# Antibody substitutions against a Gallaecimonas phosphatase-like domain

The target is a beta-lactamase hydrolase-like protein from Gallaecimonas that contains a phosphatase-like domain; the sequence shown may be just one domain of it. Its binding site combines several helical segments with nearby loops, including the C-terminal tail.

Target sequence: MSLPVSACHQFSDTLYCAGQPSAAELAACRDQGVKTVINLTLSKEQPFDEAAEAKALGLGYHHLPIAGPLDMNPANCQALKALLAEAQGPVLLHCGTANRAGGMLAALAYHCDGQPLDQALALGRKGGLTQLEGAVRQCLCGGE

Starting antibody Fv: VH: QVQLQESGPGLVKPSETLSLTCTVSGFSVSRGVWHWVRQAPGKGLEWLGVIIGVDLTKYNTPFTSRLTISVDTSKNQFSLKLSSVTAADTAVYYCARERHQVLDHWGQGTLVTVSS VL: EIVLTQSPDFQSVTPKEKVTITCRASQSVGNWLHWYQQKPDQSPKLLIKHASTLDSGIPSRFSGSGSGTDFTLTINSLEAEDAATYYCQQILDFPVTFGQGTKLEIK

Modelled complex:
Amino acid sequence: MSLPVSACHQFSDTLYCAGQPSAAELAACRDQGVKTVINLTLSKEQPFDEAAEAKALGLGYHHLPIAGPLDMNPANCQALKALLAEAQGPVLLHCGTANRAGGMLAALAYHCDGQPLDQALALGRKGGLTQLEGAVRQCLCGGE
Amino acid sequence: QVQLQESGPGLVKPSETLSLTCTVSGFSVSRGVWHWVRQAPGKGLEWLGVIIGVDLTKYNTPFTSRLTISVDTSKNQFSLKLSSVTAADTAVYYCARERHQVLDHWGQGTLVTVSS
Amino acid sequence: EIVLTQSPDFQSVTPKEKVTITCRASQSVGNWLHWYQQKPDQSPKLLIKHASTLDSGIPSRFSGSGSGTDFTLTINSLEAEDAATYYCQQILDFPVTFGQGTKLEIK
Repeated sequence: MSLPVSACHQFSDTLYCAGQPSAAELAACRDQGVKTVINLTLSKEQPFDEAAEAKALGLGYHHLPIAGPLDMNPANCQALKALLAEAQGPVLLHCGTANRAGGMLAALAYHCDGQPLDQALALGRKGGLTQLEGAVRQCLCGGE
Repeated sequence: QVQLQESGPGLVKPSETLSLTCTVSGFSVSRGVWHWVRQAPGKGLEWLGVIIGVDLTKYNTPFTSRLTISVDTSKNQFSLKLSSVTAADTAVYYCARERHQVLDHWGQGTLVTVSS
Repeated sequence: EIVLTQSPDFQSVTPKEKVTITCRASQSVGNWLHWYQQKPDQSPKLLIKHASTLDSGIPSRFSGSGSGTDFTLTINSLEAEDAATYYCQQILDFPVTFGQGTKLEIK
């Protein structure tokens, strides 16, 4: 099942990665059963007050700003892991194009779950990692 | 085998810009994670900043207004510029490579003295 | 910013003794704590990574332990060549920080 948001990727039964939703798309996601939104965009990128809109819709809402691959560090991966563990699902994890969402899932798998690099990146691709993969690889292992 | 070598002037006048280059051999600068760290005489290690690729940087907070780290892929180098220097910027400057969240290779260091 | 505090700052030691150096983080760093050795007039050298894993080529008399906020570097049966300054370091989060250093001198 896909959600009505650009660049949507179903990562698991309870986790979707996507690009930036509109307010109408958030409402549609709620109607399709999404319970929690985790927003990885920077505050300055936000096209509307997403926190207020999510609250009005009865969605759980968390903001974890990730500017790019350097922010996909162990601290932010631990924060995302904690948010996912506590979230009522299904969860929408989103950024602008899903690239940061996929990148964070790769980084989380690598730093927190001890996955080998190539397996972690495959999980990232499942979550929408595309254009950022090269930079994410470099941040995680320092290149080869 | 990866090797890193710092180069640049050993003496810089106050208020001027300190400019150093790290030459990387045995590894492509465009594929690494590159740090600058300094050590004032008799003091500990102080992290300055990191660059990945050609333009993704993080700088230590005291240096955000004065520090620029950049990459020259054609020469396989990355560089440090620190503006408006004072005597407090006198230190040995090290470049280093990060892999797997550790600084596994360091240059030999170069002393820069800030003096009139 | 994560502050790393080492103890002691300085220790005069005798060869063959067991030496223990501690590092305390101002907040949990998990096992993202690393140790470097810096001999006089040399650059730092990676010694122990991720709290307890020796880097390749490091003698087995060195060991690291701890997690979270409290970490220990141990040198079993100190050798004269171990006279150096030791730094702990975290790269869990920016800014990257080092401990203030522990200098070991041989009596």

The structures and binding effects described here are all computed rather than measured. HC and LC mark the binder's heavy and light chains, and numbering runs sequentially along each chain instead of following an antibody scheme. Each variant is built on and compared with the reference, the best design so far, which at first is the starting Fv.

## 1. HC F27Y and HC V50I

The predicted affinity with HC F27Y and HC V50I is essentially unaltered. HC F27, in CDR-H1, lies against target G143 and E144; tyrosine trades this packing for a hydrogen bond to the backbone of target G142, which HC V33 now also touches. In CDR-H2, isoleucine meets target L70 as valine does. Neither substitution is kept.

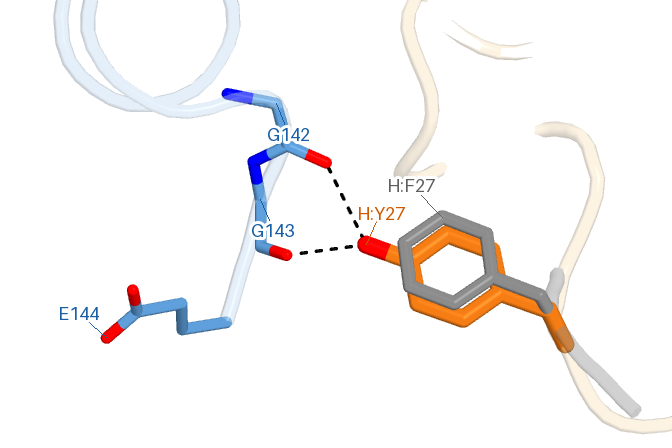
HC F27Y beside target G142, G143 and E144, with the old side chain gray, the new one orange and target residues blue. Here and below, any dashes link polar atoms that lie close in one sampled model; a bond that most other predictions lack is treated as absent in the text.

## 2. HC F27Y and HC Q101I

With HC F27Y and HC Q101I, the binder is expected to bind far less tightly. HC Q101, in CDR-H3, rests against target H111 and hydrogen-bonds to the backbone of target C139 and L140. The variant cannot be placed reliably on the target. Because HC F27Y is tolerated in variant 1, suspicion falls on isoleucine, whose side chain cannot form hydrogen bonds.

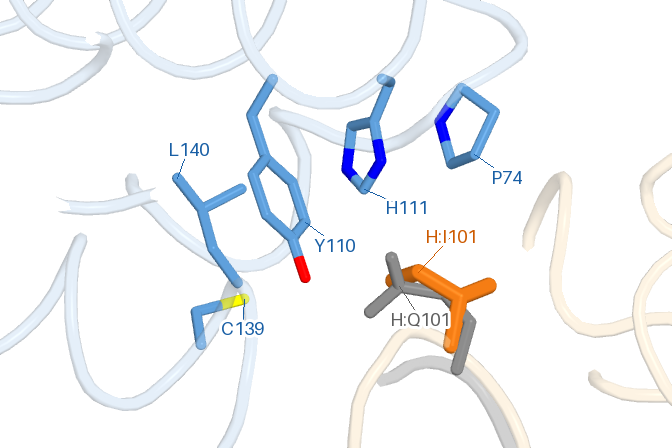
HC Q101I with target H111, C139 and L140.

## 3. HC K58V and HC R99Q

The variant with HC K58V and HC R99Q is dropped, as it is predicted to bind far worse. In the reference, HC K58 of CDR-H2 touches target L70 and forms a salt bridge with D71. HC R99 of CDR-H3 pairs with target E144, contacts G142 and hydrogen-bonds to the C141 backbone. No dependable complex emerges for the variant. Removing positive charges opposite acidic residues is a plausible cause, though their shares cannot be separated.

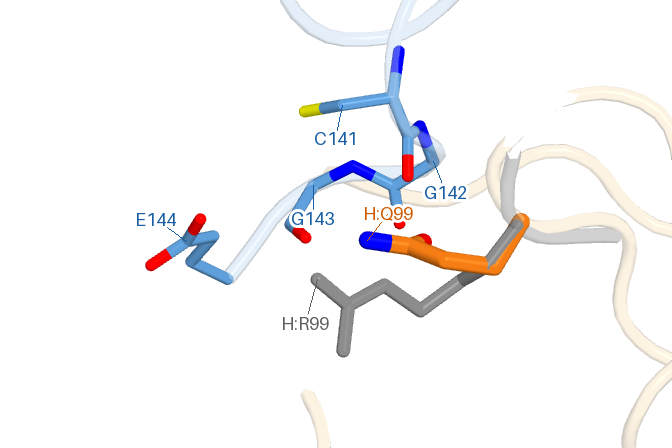
HC R99Q, laid onto the reference pose, near target C141, G142 and E144.

## 4. HC Q101W

When introduced alone, HC Q101W greatly impairs predicted binding. The binding geometry becomes uncertain, so no new contacts can be assigned. The bulky indole probably cannot reproduce the bonds between the glutamine amide and the backbone of target C139 and L140. Glutamine stays.

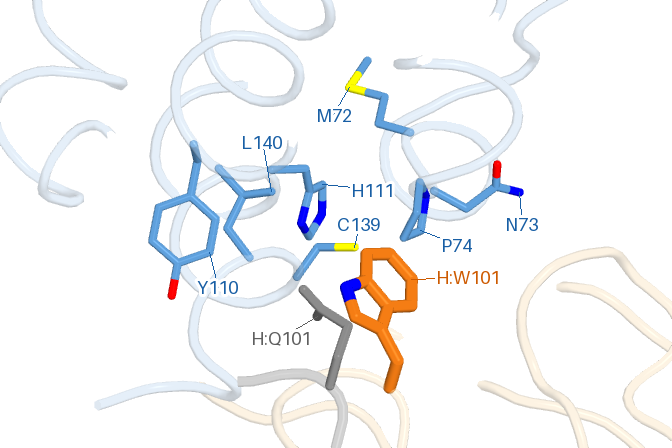
HC Q101W among target P74, H111, C139 and L140.

## 5. HC S30R and HC Q101Y

Predicted affinity with HC S30R and HC Q101Y is severely compromised. HC S30, in CDR-H1, makes a backbone hydrogen bond with target Q138 in the reference, while the variant has no trustworthy bound structure. Arginine may contribute, but the result fits the inference that HC position 101 needs its amide.

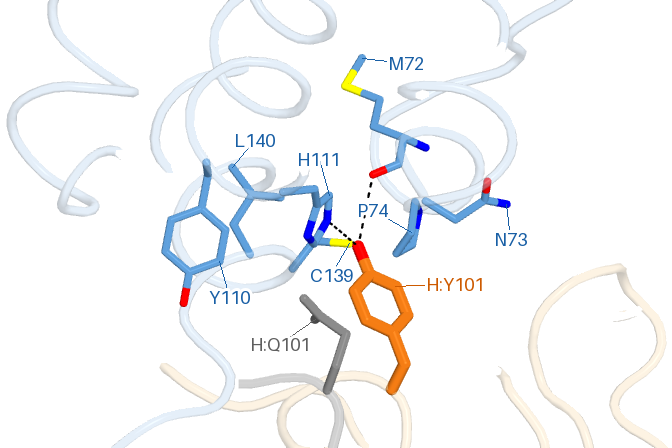
HC Q101Y among target P74, H111, C139 and L140.

## 6. HC L56T

With HC L56T, the binder is expected to bind about as tightly. HC L56, in CDR-H2, only grazes target P69, L70 and A135, whereas threonine settles against L70. Elsewhere, HC G32 gains a backbone hydrogen bond with target Q138 and HC F27 loses target G143. These shifts appear to balance, and leucine remains.

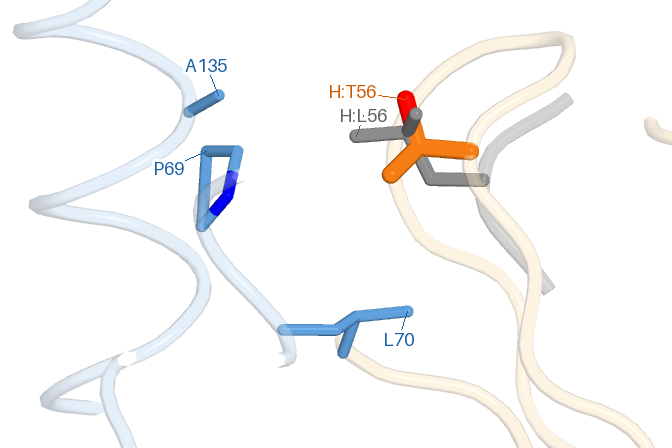
HC L56T near target P69, L70 and A135.

## 7. LC L92Y and LC F94Y

The variant with LC L92Y and LC F94Y is a keeper, predicted to bind far better. Both positions lie in CDR-L3. LC Y92 preserves leucine's packing with target P74 and A75 and its main-chain hydrogen bond to A75, while the longer side chain also reaches target Q78. LC Y94 gives up phenylalanine's close contact with target L70 and only brushes L70 and N73.

Wider coverage of the helix by LC Y92 is the likelier explanation, but neither substitution is tested alone. Both enter the new reference.

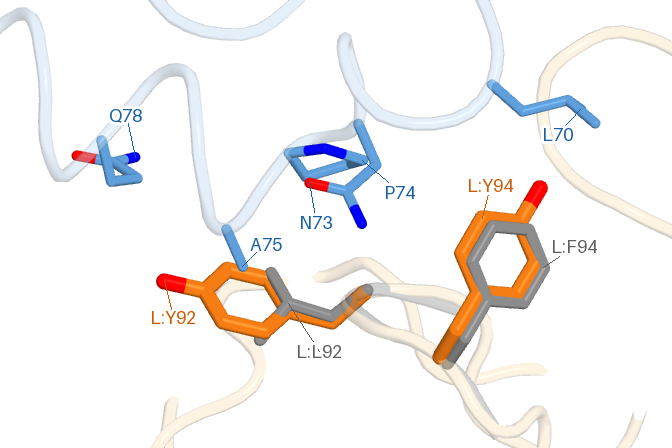
LC L92Y and LC F94Y with target L70, N73, P74, A75 and Q78.

## 8. HC V33H

Introduced into this reference, HC V33H has little effect on predicted binding. The CDR-H1 valine contacts target Q138; histidine hydrogen-bonds to that residue's backbone and meets target C139 and G142. HC L56 and HC Q101 also gain packing. However, HC S30 and HC R31 lose their backbone bonds with target Q138, and HC V50 leaves target L70. New contacts seem merely to replace old ones, and valine is retained.

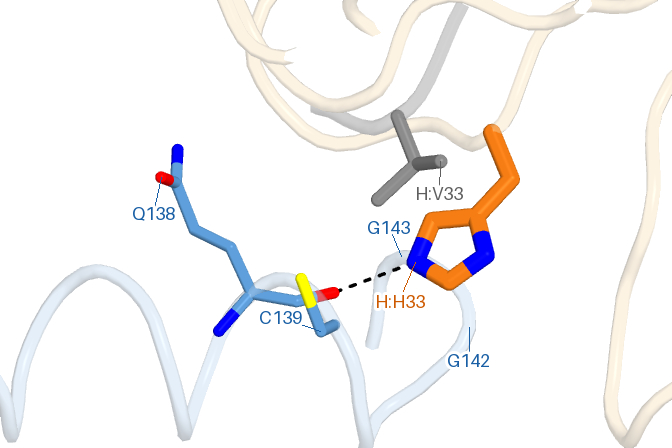
HC V33H beside target Q138, C139 and G142.

## 9. HC R31Y

Computed affinity for HC R31Y is about the same. The CDR-H1 arginine has a backbone hydrogen bond with target Q138, whereas tyrosine only skims Q138, G142 and G143. Neither that bond nor the charge appears essential. The reference stands.

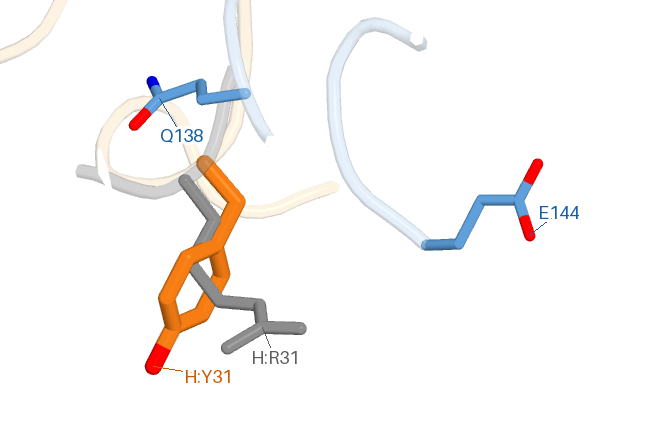
HC R31Y near target Q138 and E144.

## 10. HC G32E and HC E98L

With HC G32E and HC E98L, binding is expected to be roughly as tight. In CDR-H1, glutamate replaces a marginal glycine contact with a hydrogen bond to the backbone of target G143, to which HC R31 also bonds. In CDR-H3, leucine loses the faint contact of HC E98 with target C139 and G142. HC Q101 loses its bond to target L140, perhaps offsetting the gains. The pair is set aside.

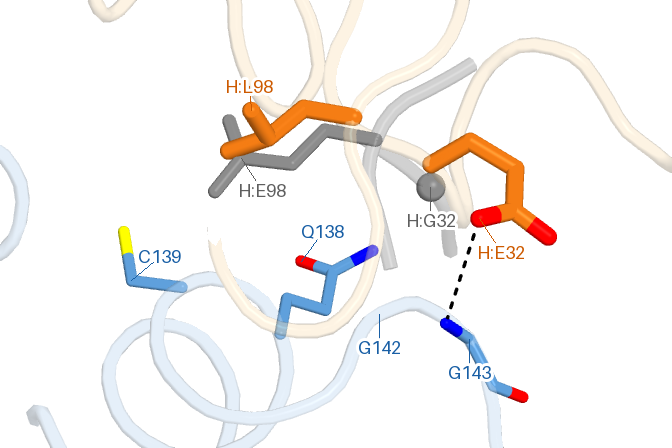
HC G32E and HC E98L with target Q138, C139, G142 and G143.

## 11. HC R99K

The HC R99K variant brings no clear gain or loss in predicted binding. Lysine loses arginine's contact with target G142 but keeps both the packing and the salt bridge with E144. Positive charge may therefore matter more here than the shape of the group carrying it. Arginine stays.

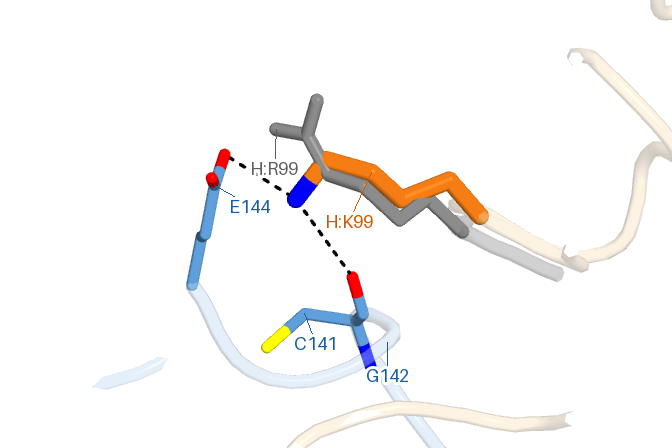
HC R99K near target C141, G142 and E144.

## 12. LC I91W and LC D93Q

Introduced together into CDR-L3, LC I91W and LC D93Q impair predicted binding. Isoleucine scarcely reaches target P74, while tryptophan lies against both N73 and P74. Glutamine keeps aspartate's contact with target A75 but loses its hydrogen bond to N73. Although LC Y92 gains a hydrogen bond to target Q78, the lost bond or the indole's bulk may cost more. Both substitutions are discarded.

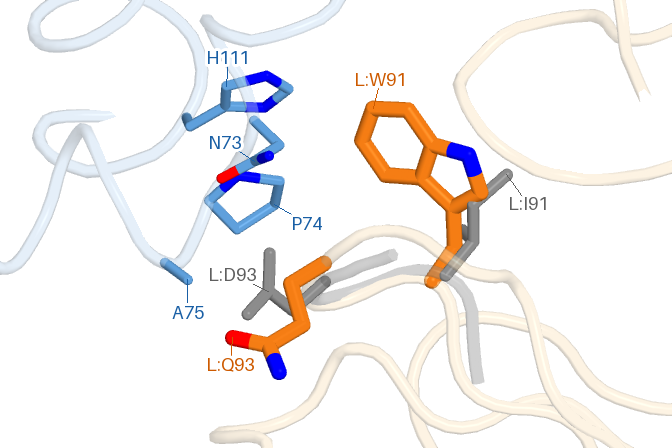
LC I91W and LC D93Q with target N73, P74, A75 and H111.

## 13. HC R99K and HC Q101W

Modelled affinity with HC R99K and HC Q101W is compromised. Lysine maintains the salt bridge with target E144 and is neutral alone, which points to tryptophan. Here the indole can be placed, against target N73, P74 and H111, but the bonds to the C139 and L140 backbone are gone. Extra packing apparently does not replace them, and the reference is unchanged.

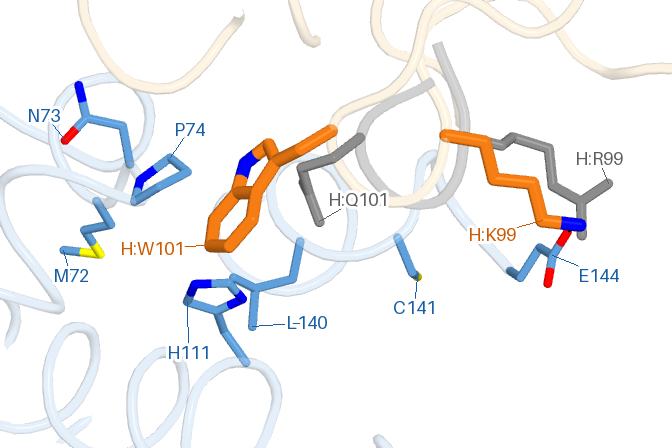
HC Q101W and HC R99K with target N73, P74, H111, L140 and E144.

## 14. HC R99L and LC Y92L

With HC R99L and LC Y92L, the binder is expected to bind less tightly. HC L99 still touches target G142 and E144 but cannot form a salt bridge, and LC L92 no longer reaches target Q78. Either loss could explain the decline, which occurs despite new contacts from HC R31 to target G143 and from HC I52 to target A135. Neither substitution is adopted.

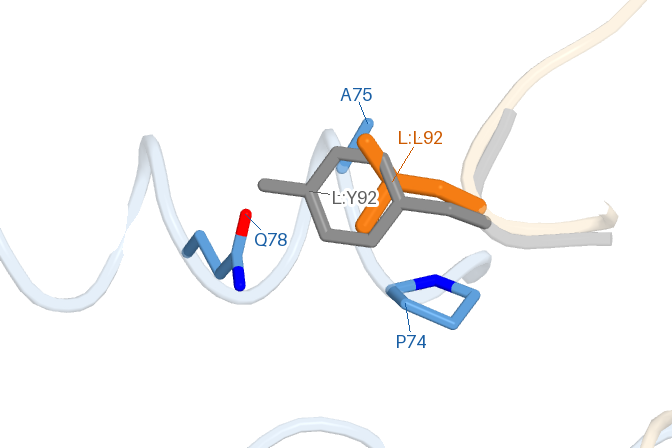
LC Y92L beside target P74, A75 and Q78.

## 15. LC I91M

The LC I91M variant is kept, since it is predicted to bind better. Methionine, like isoleucine, makes only glancing contact with target P74, so the contacts do not explain the gain. A flexible, unbranched side chain might sit more comfortably within CDR-L3, but this is conjecture. This variant becomes the reference.

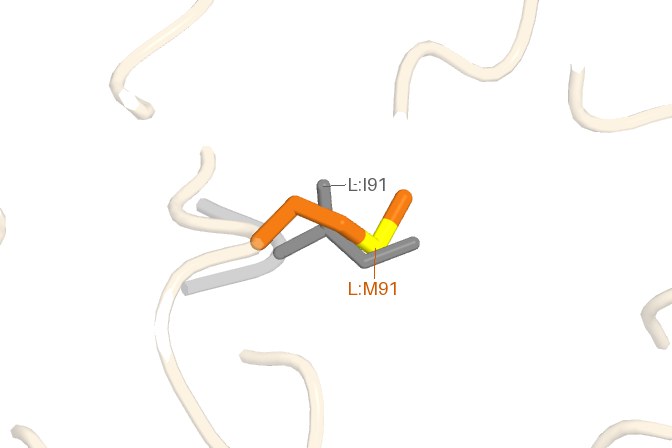
LC I91M, with no target residue close enough to be drawn.

## 16. LC Y94V

When introduced into this binder, LC Y94V has no appreciable effect on predicted binding. Tyrosine lightly touches target L70 and N73, and valine only N73. HC R99 gains packing with target E144, while HC F27 and HC K58 lose theirs with target G143 and L70, respectively. The ring seems dispensable, consistent with LC Y92 contributing more in variant 7. Tyrosine remains.

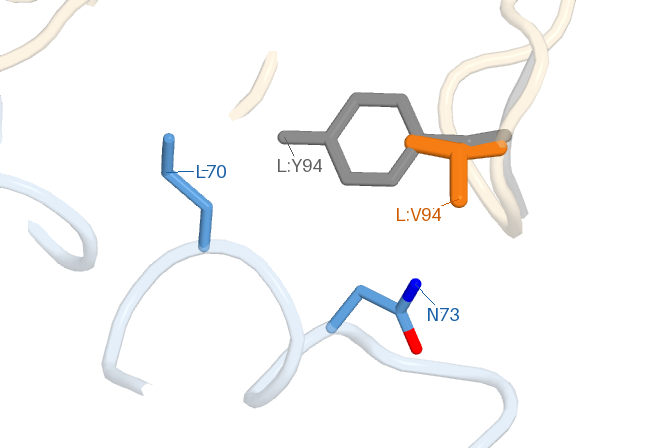
LC Y94V near target L70 and N73.

## 17. HC I52A

Predicted affinity for HC I52A is improved. The CDR-H2 isoleucine contacts target L70 and C139, and alanine retains only L70. Around that target leucine, HC V50 loses contact, HC L56 gains it, and LC Y94 forms a hydrogen bond to the backbone. The smaller side chain may let its neighbours settle more favorably. The substitution joins the reference.

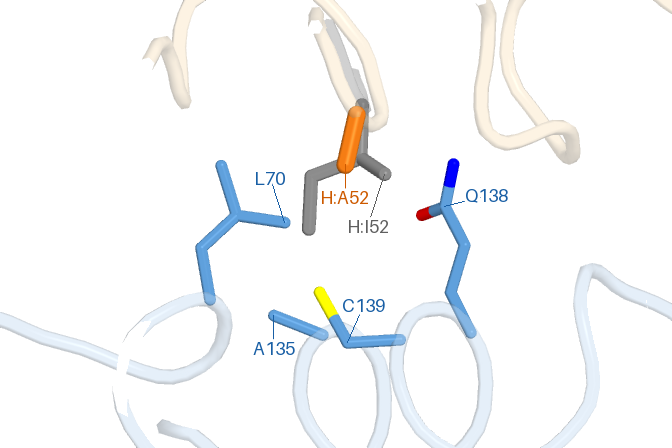
HC I52A with target L70, A135, Q138 and C139.

## What the target wants from a binder

The best design carries HC I52A, LC I91M, LC L92Y and LC F94Y. It is predicted to bind far better than the starting Fv, with a confidently modelled interface.

Final sequence: VH: QVQLQESGPGLVKPSETLSLTCTVSGFSVSRGVWHWVRQAPGKGLEWLGVIAGVDLTKYNTPFTSRLTISVDTSKNQFSLKLSSVTAADTAVYYCARERHQVLDHWGQGTLVTVSS VL: EIVLTQSPDFQSVTPKEKVTITCRASQSVGNWLHWYQQKPDQSPKLLIKHASTLDSGIPSRFSGSGSGTDFTLTINSLEAEDAATYYCQQMYDYPVTFGQGTKLEIK

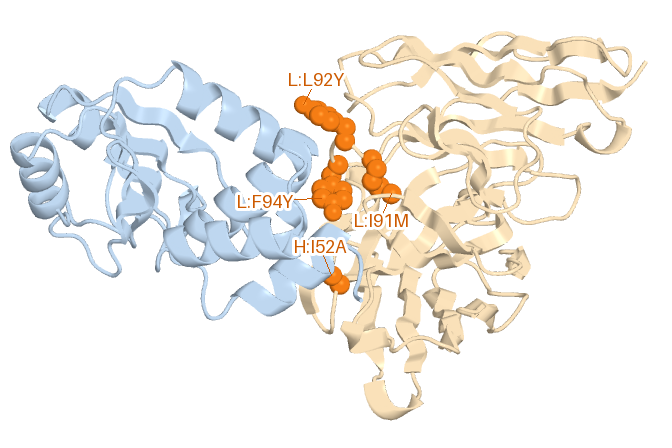
The final complex, with the target pale blue, the binder pale orange and side chains that differ from the start as orange spheres.

The predictions most clearly favor glutamine at HC 101, bonding to the backbone of target C139 and L140. They also favor arginine or lysine at HC 99 opposite target E144, and probably lysine at HC 58 opposite target D71, although these charges are removed only in paired substitutions. HC H100 bonds to target Y110 and LC W32 covers target P74 and H111, but neither is varied.

In CDR-L3, the favored combination is methionine at LC 91, tyrosine at LC 92 reaching target Q78, and aspartate at LC 93 bonding to target N73; only the methionine is tested alone. Beside target L70, alanine suits HC 52 better than isoleucine. HC 31, HC 33, HC 56 and LC 94 tolerate the replacements tried without clear benefit.

The predictions argue against hydrophobic or aromatic residues at HC 101, against removing the charges that face the acidic residues, and against pairing tryptophan at LC 91 with glutamine at LC 93. Added packing is generally a poor exchange for these polar contacts.